The target was the spore coat protein U domain-containing protein from Pseudoalteromonas.

Target sequence: MNTLLKSLLAATAITSMGAAAAVLDTSGTEAKFTFEGTIQPMCKTSSGNNNSVTGLKLDSSQQTQEIGTLDVWCNTGENATTEYTSANGGFLVANNAKGSKIAYTLNIGDTAGIDLQTGAYKHTKATAAGTGSAGETQATSLKITPQSNGLNDAGTYSDTITVTVSPN

Starting minibinder: DIYRPMPFLKGKKIKEATRTETDESTTYKAILENGDIYIFIQHKNGRNDLYAYGPDPKYTYPMPITAQ

This is the structural model for those sequences.
């Protein structure tokens, strides 16, 4: 057996074994586990038992009366932006030939005396981000105080308040 | 018909819309071309819920008022 052939074979084998061994050694020395999940941004809005109200009193007492509740929650931050607009520009409008109007003010929870005649009203709703329960937020009470005088024209008075919801 | 419970969807590009009824509720679902998802649940007990999913979901919620 020729010693030069052994040396050449050993050099060739080392080169081949070294490349294969380096690949095998690196591939088998560590186990990595990657865990990921995504929670998409979301908002929830619900009205209590009424998202439409009838039978409001429009007499001279001008009582502050609940029109409903609004529950808004978003999972994207501590707050959501809500914007309140009146279809009738801050008025209840009668179904009579004159289109008779009664102005009103809006209460959003503890914030009273909101005038929608000047346009949209922005209200920041606390959403308690990161607290977990998507269905467990405190509903915001919505109330109106009509500026009725007891001598208003006959008719059925109506408006629609539209709430635009945006996450922050 | 999806526009009746969710009128703010008018003018948006809807990829898919479904309606599912159970004994307790009717559920309307819209998936928009941009990937936003809106779900309106009309419960037989009168409660309505609207869920909005997406990177920046924005929607409107009407509250009609009628007095005599």
């Amino acid at each position: 057996m020729n010693t030069l052939l052994k040396s050449l074979l050993a050099a060739t084998a080392i080169t081949s074994m070294g490349a294969a061994a380096a690949v095998l050694d690196t591939s088998g020395t560590e186990a990595k586990f990657t865990f990921e999940g995504t929670i998409q941004p979301m908002c929830k809005t619900s009205s209590g038992n009424n998202n439409s109200v009838t039978g409001l009193k429009l007499d001279s007492s001008q009582q502050t009366q609940e029109i409903g509740t609004l529950d808004v929650w978003c999972n994207t931050g501590e707050n959501a932006t809500t914007e309140y607009t009146s279809a009738n520009g801050g008025f209840l409008v009668a179904n009579n030939a004159k289109g008779s109007k009664i102005a009103y003010t809006l209460n959003i929870g503890d914030t009273a005396g909101i005038d929608l005649q000047t346009g949209a009203y922005k209200h920041t709703k606390a959403t308690a981000a990161g607290t977990g329960s998507a269905g467990e937020t405190q509903a915001t009470s919505l109330k109106i105080t009509p500026q009725s005088n007891g001598l208003n024209d006959a008719g059925t008075y109506s408006d629609t308040i539209t709430v635009t919801v945006s996450p922050n | 018909d999806i526009y009746r419970p969710m009128p703010f969807l008018k003018g948006k590009k809807i990829k898919e819309a479904t309606r599912t009824e159970t004994d307790e509720s009717t559920t309307y679902k819209a998936i928009l071309e941009n990937g936003d998802i809106y779900i309106f649940i009309q419960h037989k007990n009168g409660r309505n819920d609207l869920y909005a999913y997406g990177p920046d979901p924005k929607y409107t919620y009407p509250m009609p008022i009628t007095a005599q």

Every structure and every shift in binding described here was computed, not measured.

Round 1 made the binder change T66->W, in strand 5, where the threonine only grazed target residues including V53, L56 and Y157. The variant came out far behind in the prediction. It could not be placed reliably on the target, possibly because the large indole had no room there.

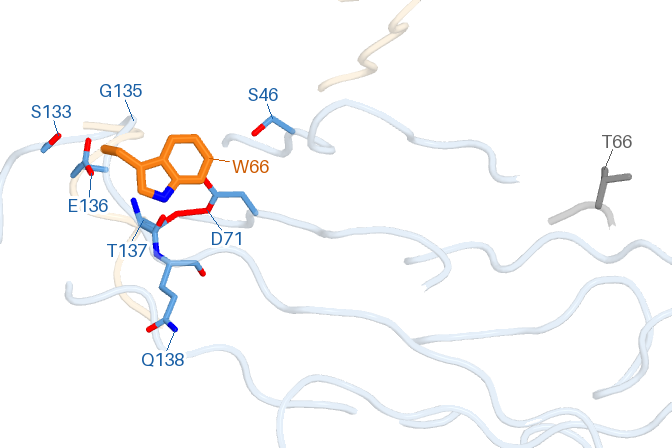
T66->W overlaid on the earlier pose, with the old side chain gray, the new one orange and target residues, including S46, D71 and E136, blue. Each close-up shows one of several predicted models, with close polar atoms joined by dashes; the discussion ignores those that don't recur across predictions.

Round 2 tried Y59->I on the starting design. This strand 5 tyrosine lay against target C43, T45 and V165 and hydrogen-bonded to T45. The modelled interface improved, making this the current lead. Isoleucine gave up that hydrogen bond, kept the backbone bond to V165 and added contact with target K44. A β-branched, strand-favoring side chain may have suited the site better than a ring.

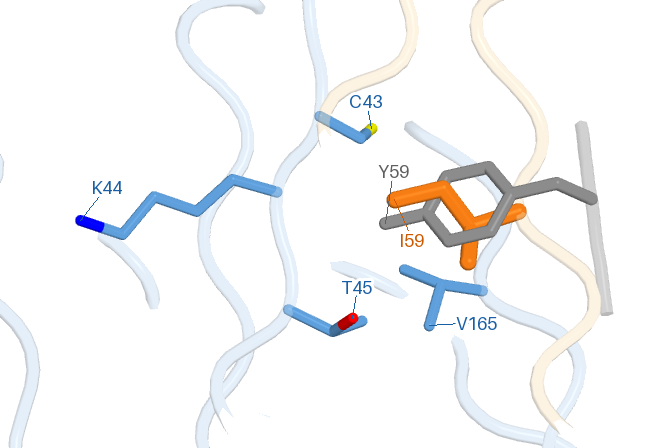
Y59->I beside target C43, K44, T45 and V165.

Round 3 combined N48->L, P57->W and I65->H. N48, in strand 4, paired with the backbone of target S47; loop residue P57 rested on target P41, M42, C43 and P167; and I65, in strand 5, met target I67 and I161. The calculation strongly disfavored the set, and no dependable pose emerged. A polar histidine between isoleucines was one plausible cause, though the changes were not separated.

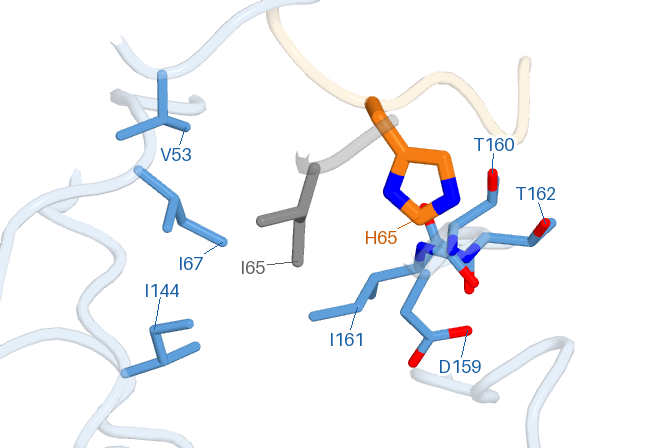
I65->H overlaid on the earlier pose, near target V53, I67, I144 and I161.

In round 4, G54->V altered a loop glycine whose backbone bonded to target P41. This was predicted to be severely damaging. The binder's placement became uncertain, suggesting that the loop needed glycine's small size or unusual backbone angles.

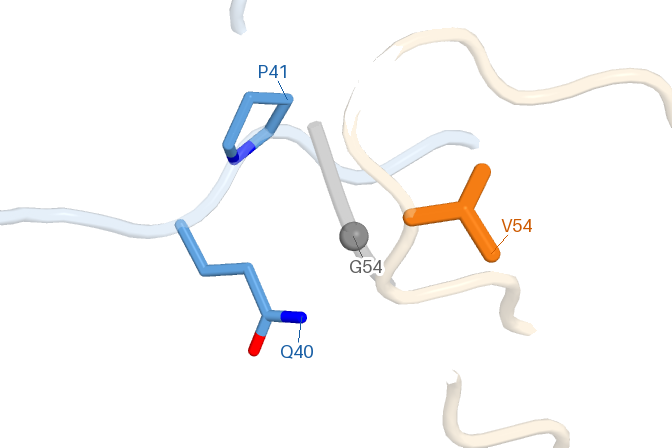
G54->V beside target Q40 and P41.

Round 5 introduced L50->N in strand 4, where leucine paired backbone to backbone with target T45. The variant was predicted to bind more tightly and became the current lead. Asparagine kept the pairing and added another hydrogen bond to T45, so its amide probably suited this polar neighbor better.

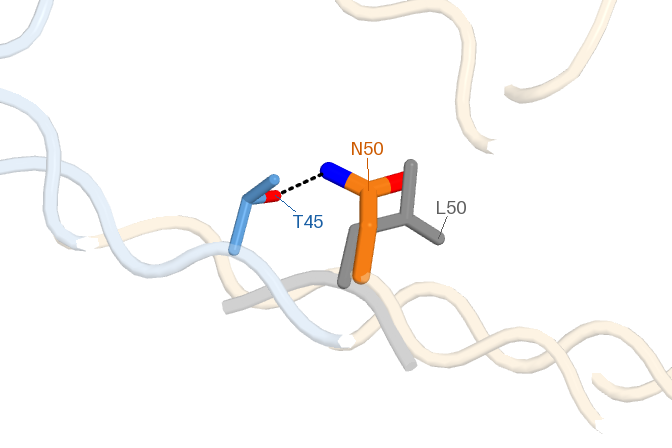
L50->N next to target T45.

Round 6 replaced that asparagine, with its bonds to target T45, through N50->D. The modelled interface deteriorated sharply. Those bonds survived, while binder N48 lost a backbone bond to target S47. The contacts hardly explained so large an effect; the cost of partly burying a charge might.

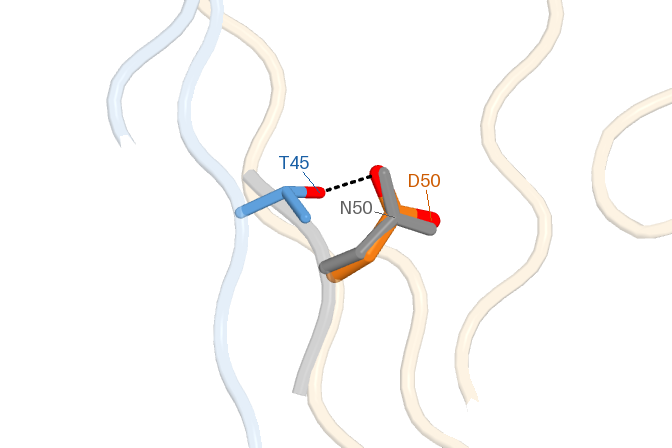
N50->D next to target T45.

Round 7 made three loop changes, N45->H, D56->S and K58->Q. N45 and D56 had brushed target N49 and P167 respectively, and K58 leaned on target T164. The combination came out far behind in the prediction. H45 and S56 made no lasting contact, Q58 added a hydrogen bond to target S166, and binder Y51 left target M42. No single cause stood out.

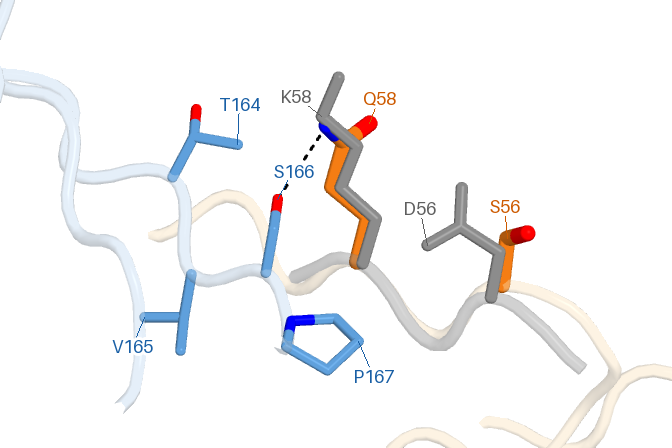
K58->Q and D56->S along target T164, V165, S166 and P167.

Round 8 tested N50->Y, again at the asparagine bonded to target T45. Much weaker binding was predicted. Tyrosine retained only the backbone bond. Taken with leucine and aspartate, this suggested a preference for a small, polar, uncharged side chain.

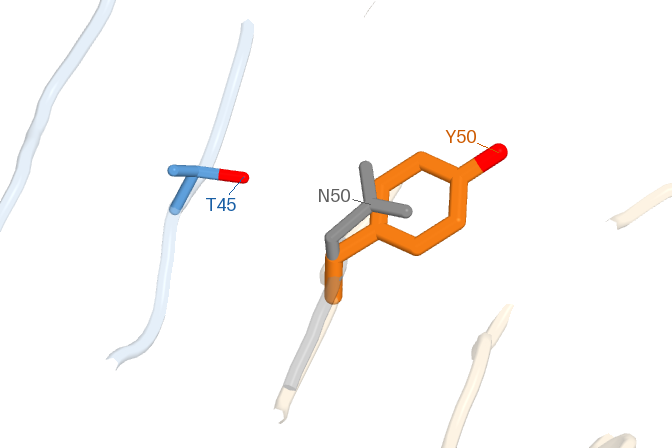
N50->Y next to target T45.

Round 9 brought together P62->E, I65->V and A67->Q. P62, in strand 5, skimmed target T160 to T162, I65 sat against target I67 and I161, and loop residue A67 touched target L56 and L58. The trio was heavily disfavored by the calculation. E62 reached T160 and V65 kept its partners, but Q67 lost L56. Poorer hydrophobic packing near the binder's end may have contributed.

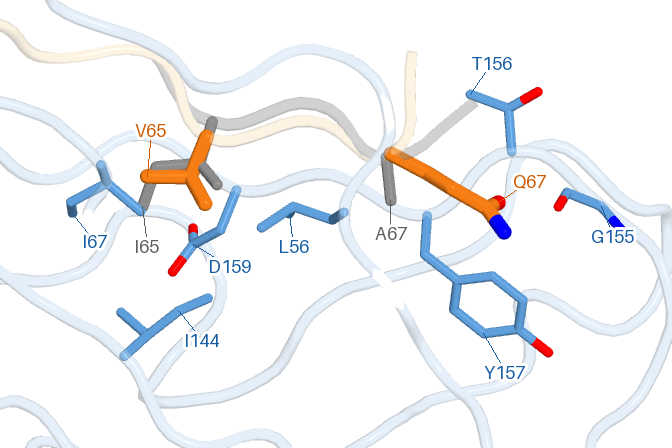
I65->V and A67->Q among target residues including L56, I67, I144 and Y157.

Round 10 applied G46->S, I59->F and A67->Y. G46, in strand 4, had a backbone bond to target N51, I59 covered target C43 to T45, and A67 met target L56 and L58. The variant was predicted to bind more weakly. S46 lost the N51 bond and F59 lost K44, although Y67 gained target G55 and Y157. The extra contact apparently did not repay the losses.

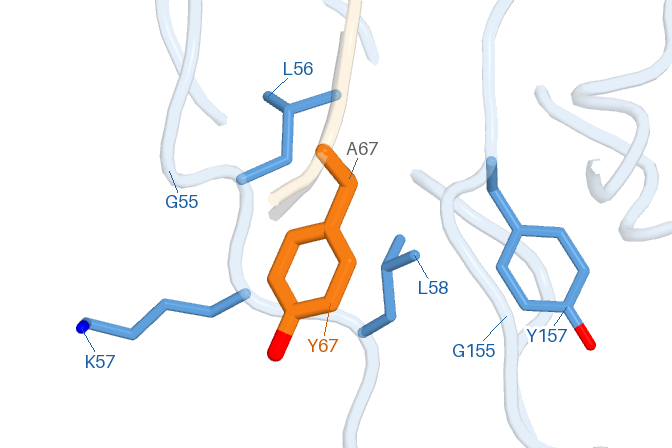
A67->Y near target G55, L56, L58 and Y157.

Round 11 made A67->F alone, at the same contact with target L56 and L58. The modelled interface deteriorated greatly. The ring settled among target residues including I67, L92, Y104 and I161, and the pose shifted: binder position 67 paired with target D159 instead of Y157, and binder I65 with target I161. Burying the ring seemed to pull the strand out of register.

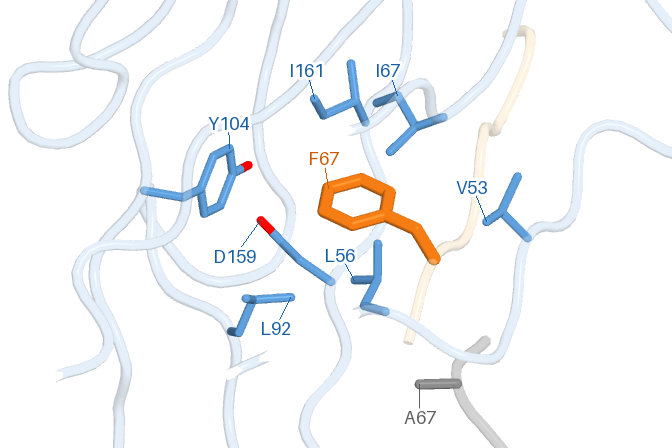
A67->F with the old binder overlaid on the new pose, among target L56, I67, L92, Y104 and I161.

Round 12 changed strand 5 with Y61->I, M63->F and T66->S. Y61 had touched target S47 and L70, M63 lay on target L142, and T66 paired with the backbone of target V53. The set came out ahead in the prediction and was carried forward. I61 moved onto target T45, F63 added target G68, T69 and V163, and S66 made only light contact. Fuller hydrophobic packing was a possible reason, but no single change could be credited.

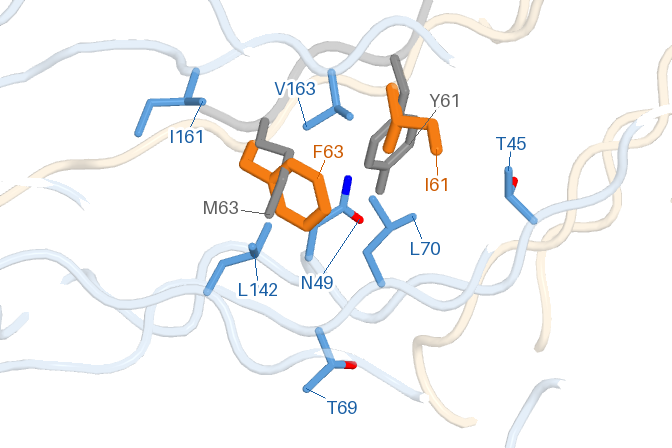
M63->F and Y61->I with target T45, T69, L70, L142 and V163.

Round 13 joined G54->L, I65->H and Q68->L. G54 bonded through its backbone to target Q40 and P41, I65 nestled among target L56, I67, L92, I144 and I161, and terminal Q68 scarcely reached the target. The changes were predicted to be highly damaging, leaving no trustworthy pose. This echoed the earlier variants that replaced G54 or put histidine at position 65.

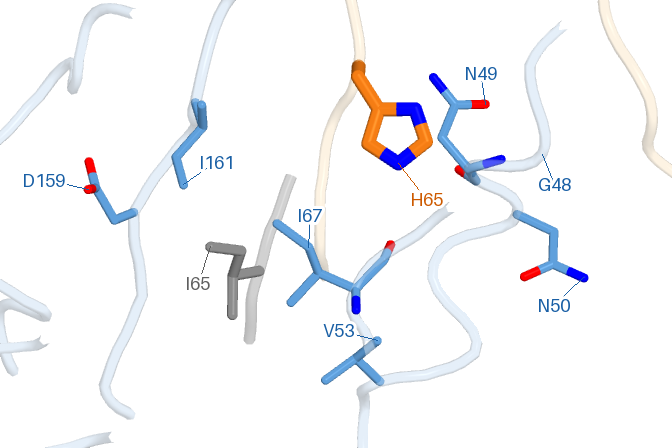
I65->H overlaid on the earlier pose, near target V53, I67, D159 and I161.

Round 14 comprised N48->Q, P62->T and P64->E. N48 paired with target S47, P62 lay loosely by target T160 to T162, and P64, also in strand 5, touched target N51. The calculation favored the result, which became the current lead. Q48 hydrogen-bonded to target N51, T62 contacted target T160 and T162, and E64 bonded to T160 and paired with the backbones of target N51 and V53. Proline lacks a backbone NH, so replacing it plausibly allowed fuller strand pairing, though Q48 may also have helped.

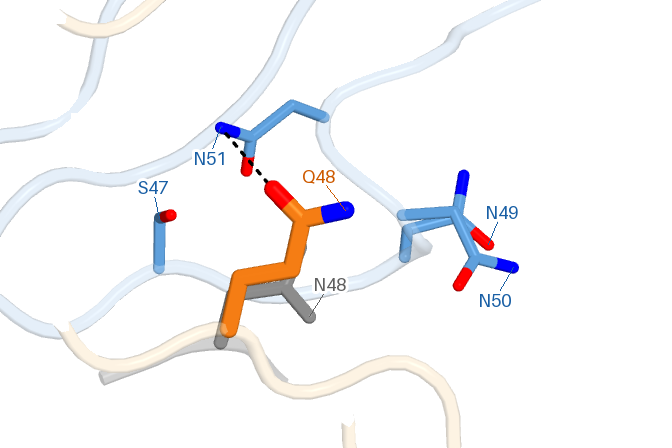
N48->Q beside target S47, N49, N50 and N51.

Round 15 examined H43->F in strand 3, where histidine only just reached target N50. The change was predicted to be tolerated without benefit, and the current lead stayed. Phenylalanine found no steady target contact, probably because the position was peripheral.

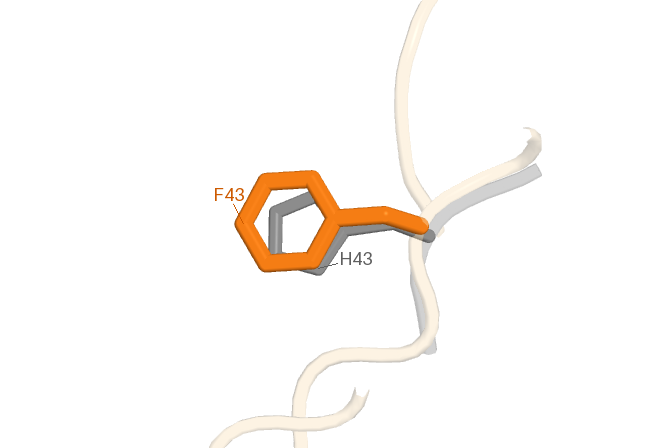
H43->F, with no target residue near enough to be drawn.

In round 16, D49->L replaced a strand 4 aspartate hydrogen-bonded to target S46. It came out about level in the prediction and was not kept. Leucine rested against S46 while binder R47 gained a hydrogen bond to it, perhaps offsetting the loss.

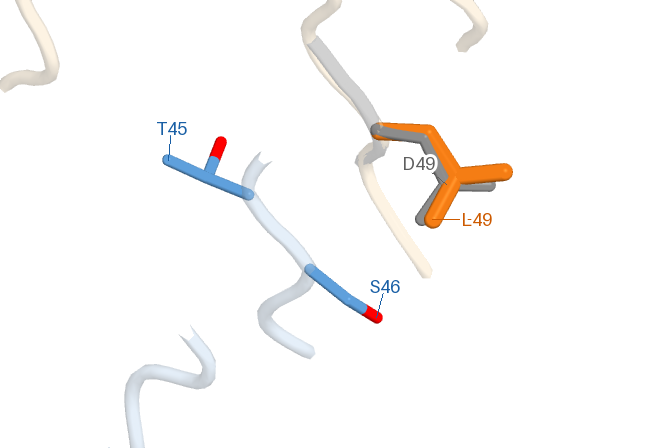
D49->L beside target T45 and S46.

The best design, from round 14, came out far ahead of the start in the prediction and had a confidently modelled interface. It carried N48->Q, L50->N, Y59->I, Y61->I, P62->T, M63->F, P64->E and T66->S.

Final sequence: DIYRPMPFLKGKKIKEATRTETDESTTYKAILENGDIYIFIQHKNGRQDNYAYGPDPKITITFEISAQ

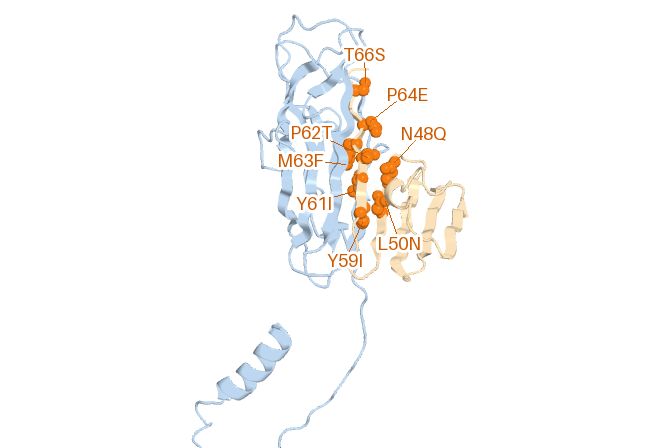
The final complex, with the target pale blue, the binder pale orange and side chains that differ from the start as orange spheres.

Overall, the predictions favored a binder that paired its strands with the target's. Binder strand 4 ran along target C43 to S47, while strand 5 followed target D159 to V165 and also bonded to the stretch from N51 to L56. Alternating hydrophobic side chains carried much of the packing: isoleucine at binder positions 59, 61 and 65, and phenylalanine at 63. Between them, the favored design had polar residues in place of proline at 62 and 64, and neutral amides at 48 and 50 bonded to target N51 and T45. Of the retained changes, only Y59->I and L50->N were favored in isolation.

The predictions also favored keeping the binder small at G54, position 66 and A67. They argued against bulky rings at 66 or 67, against aspartate or tyrosine at 50 and, less certainly, against histidine at 65. Added packing was not rewarded when it came with a shift in the backbone pairing.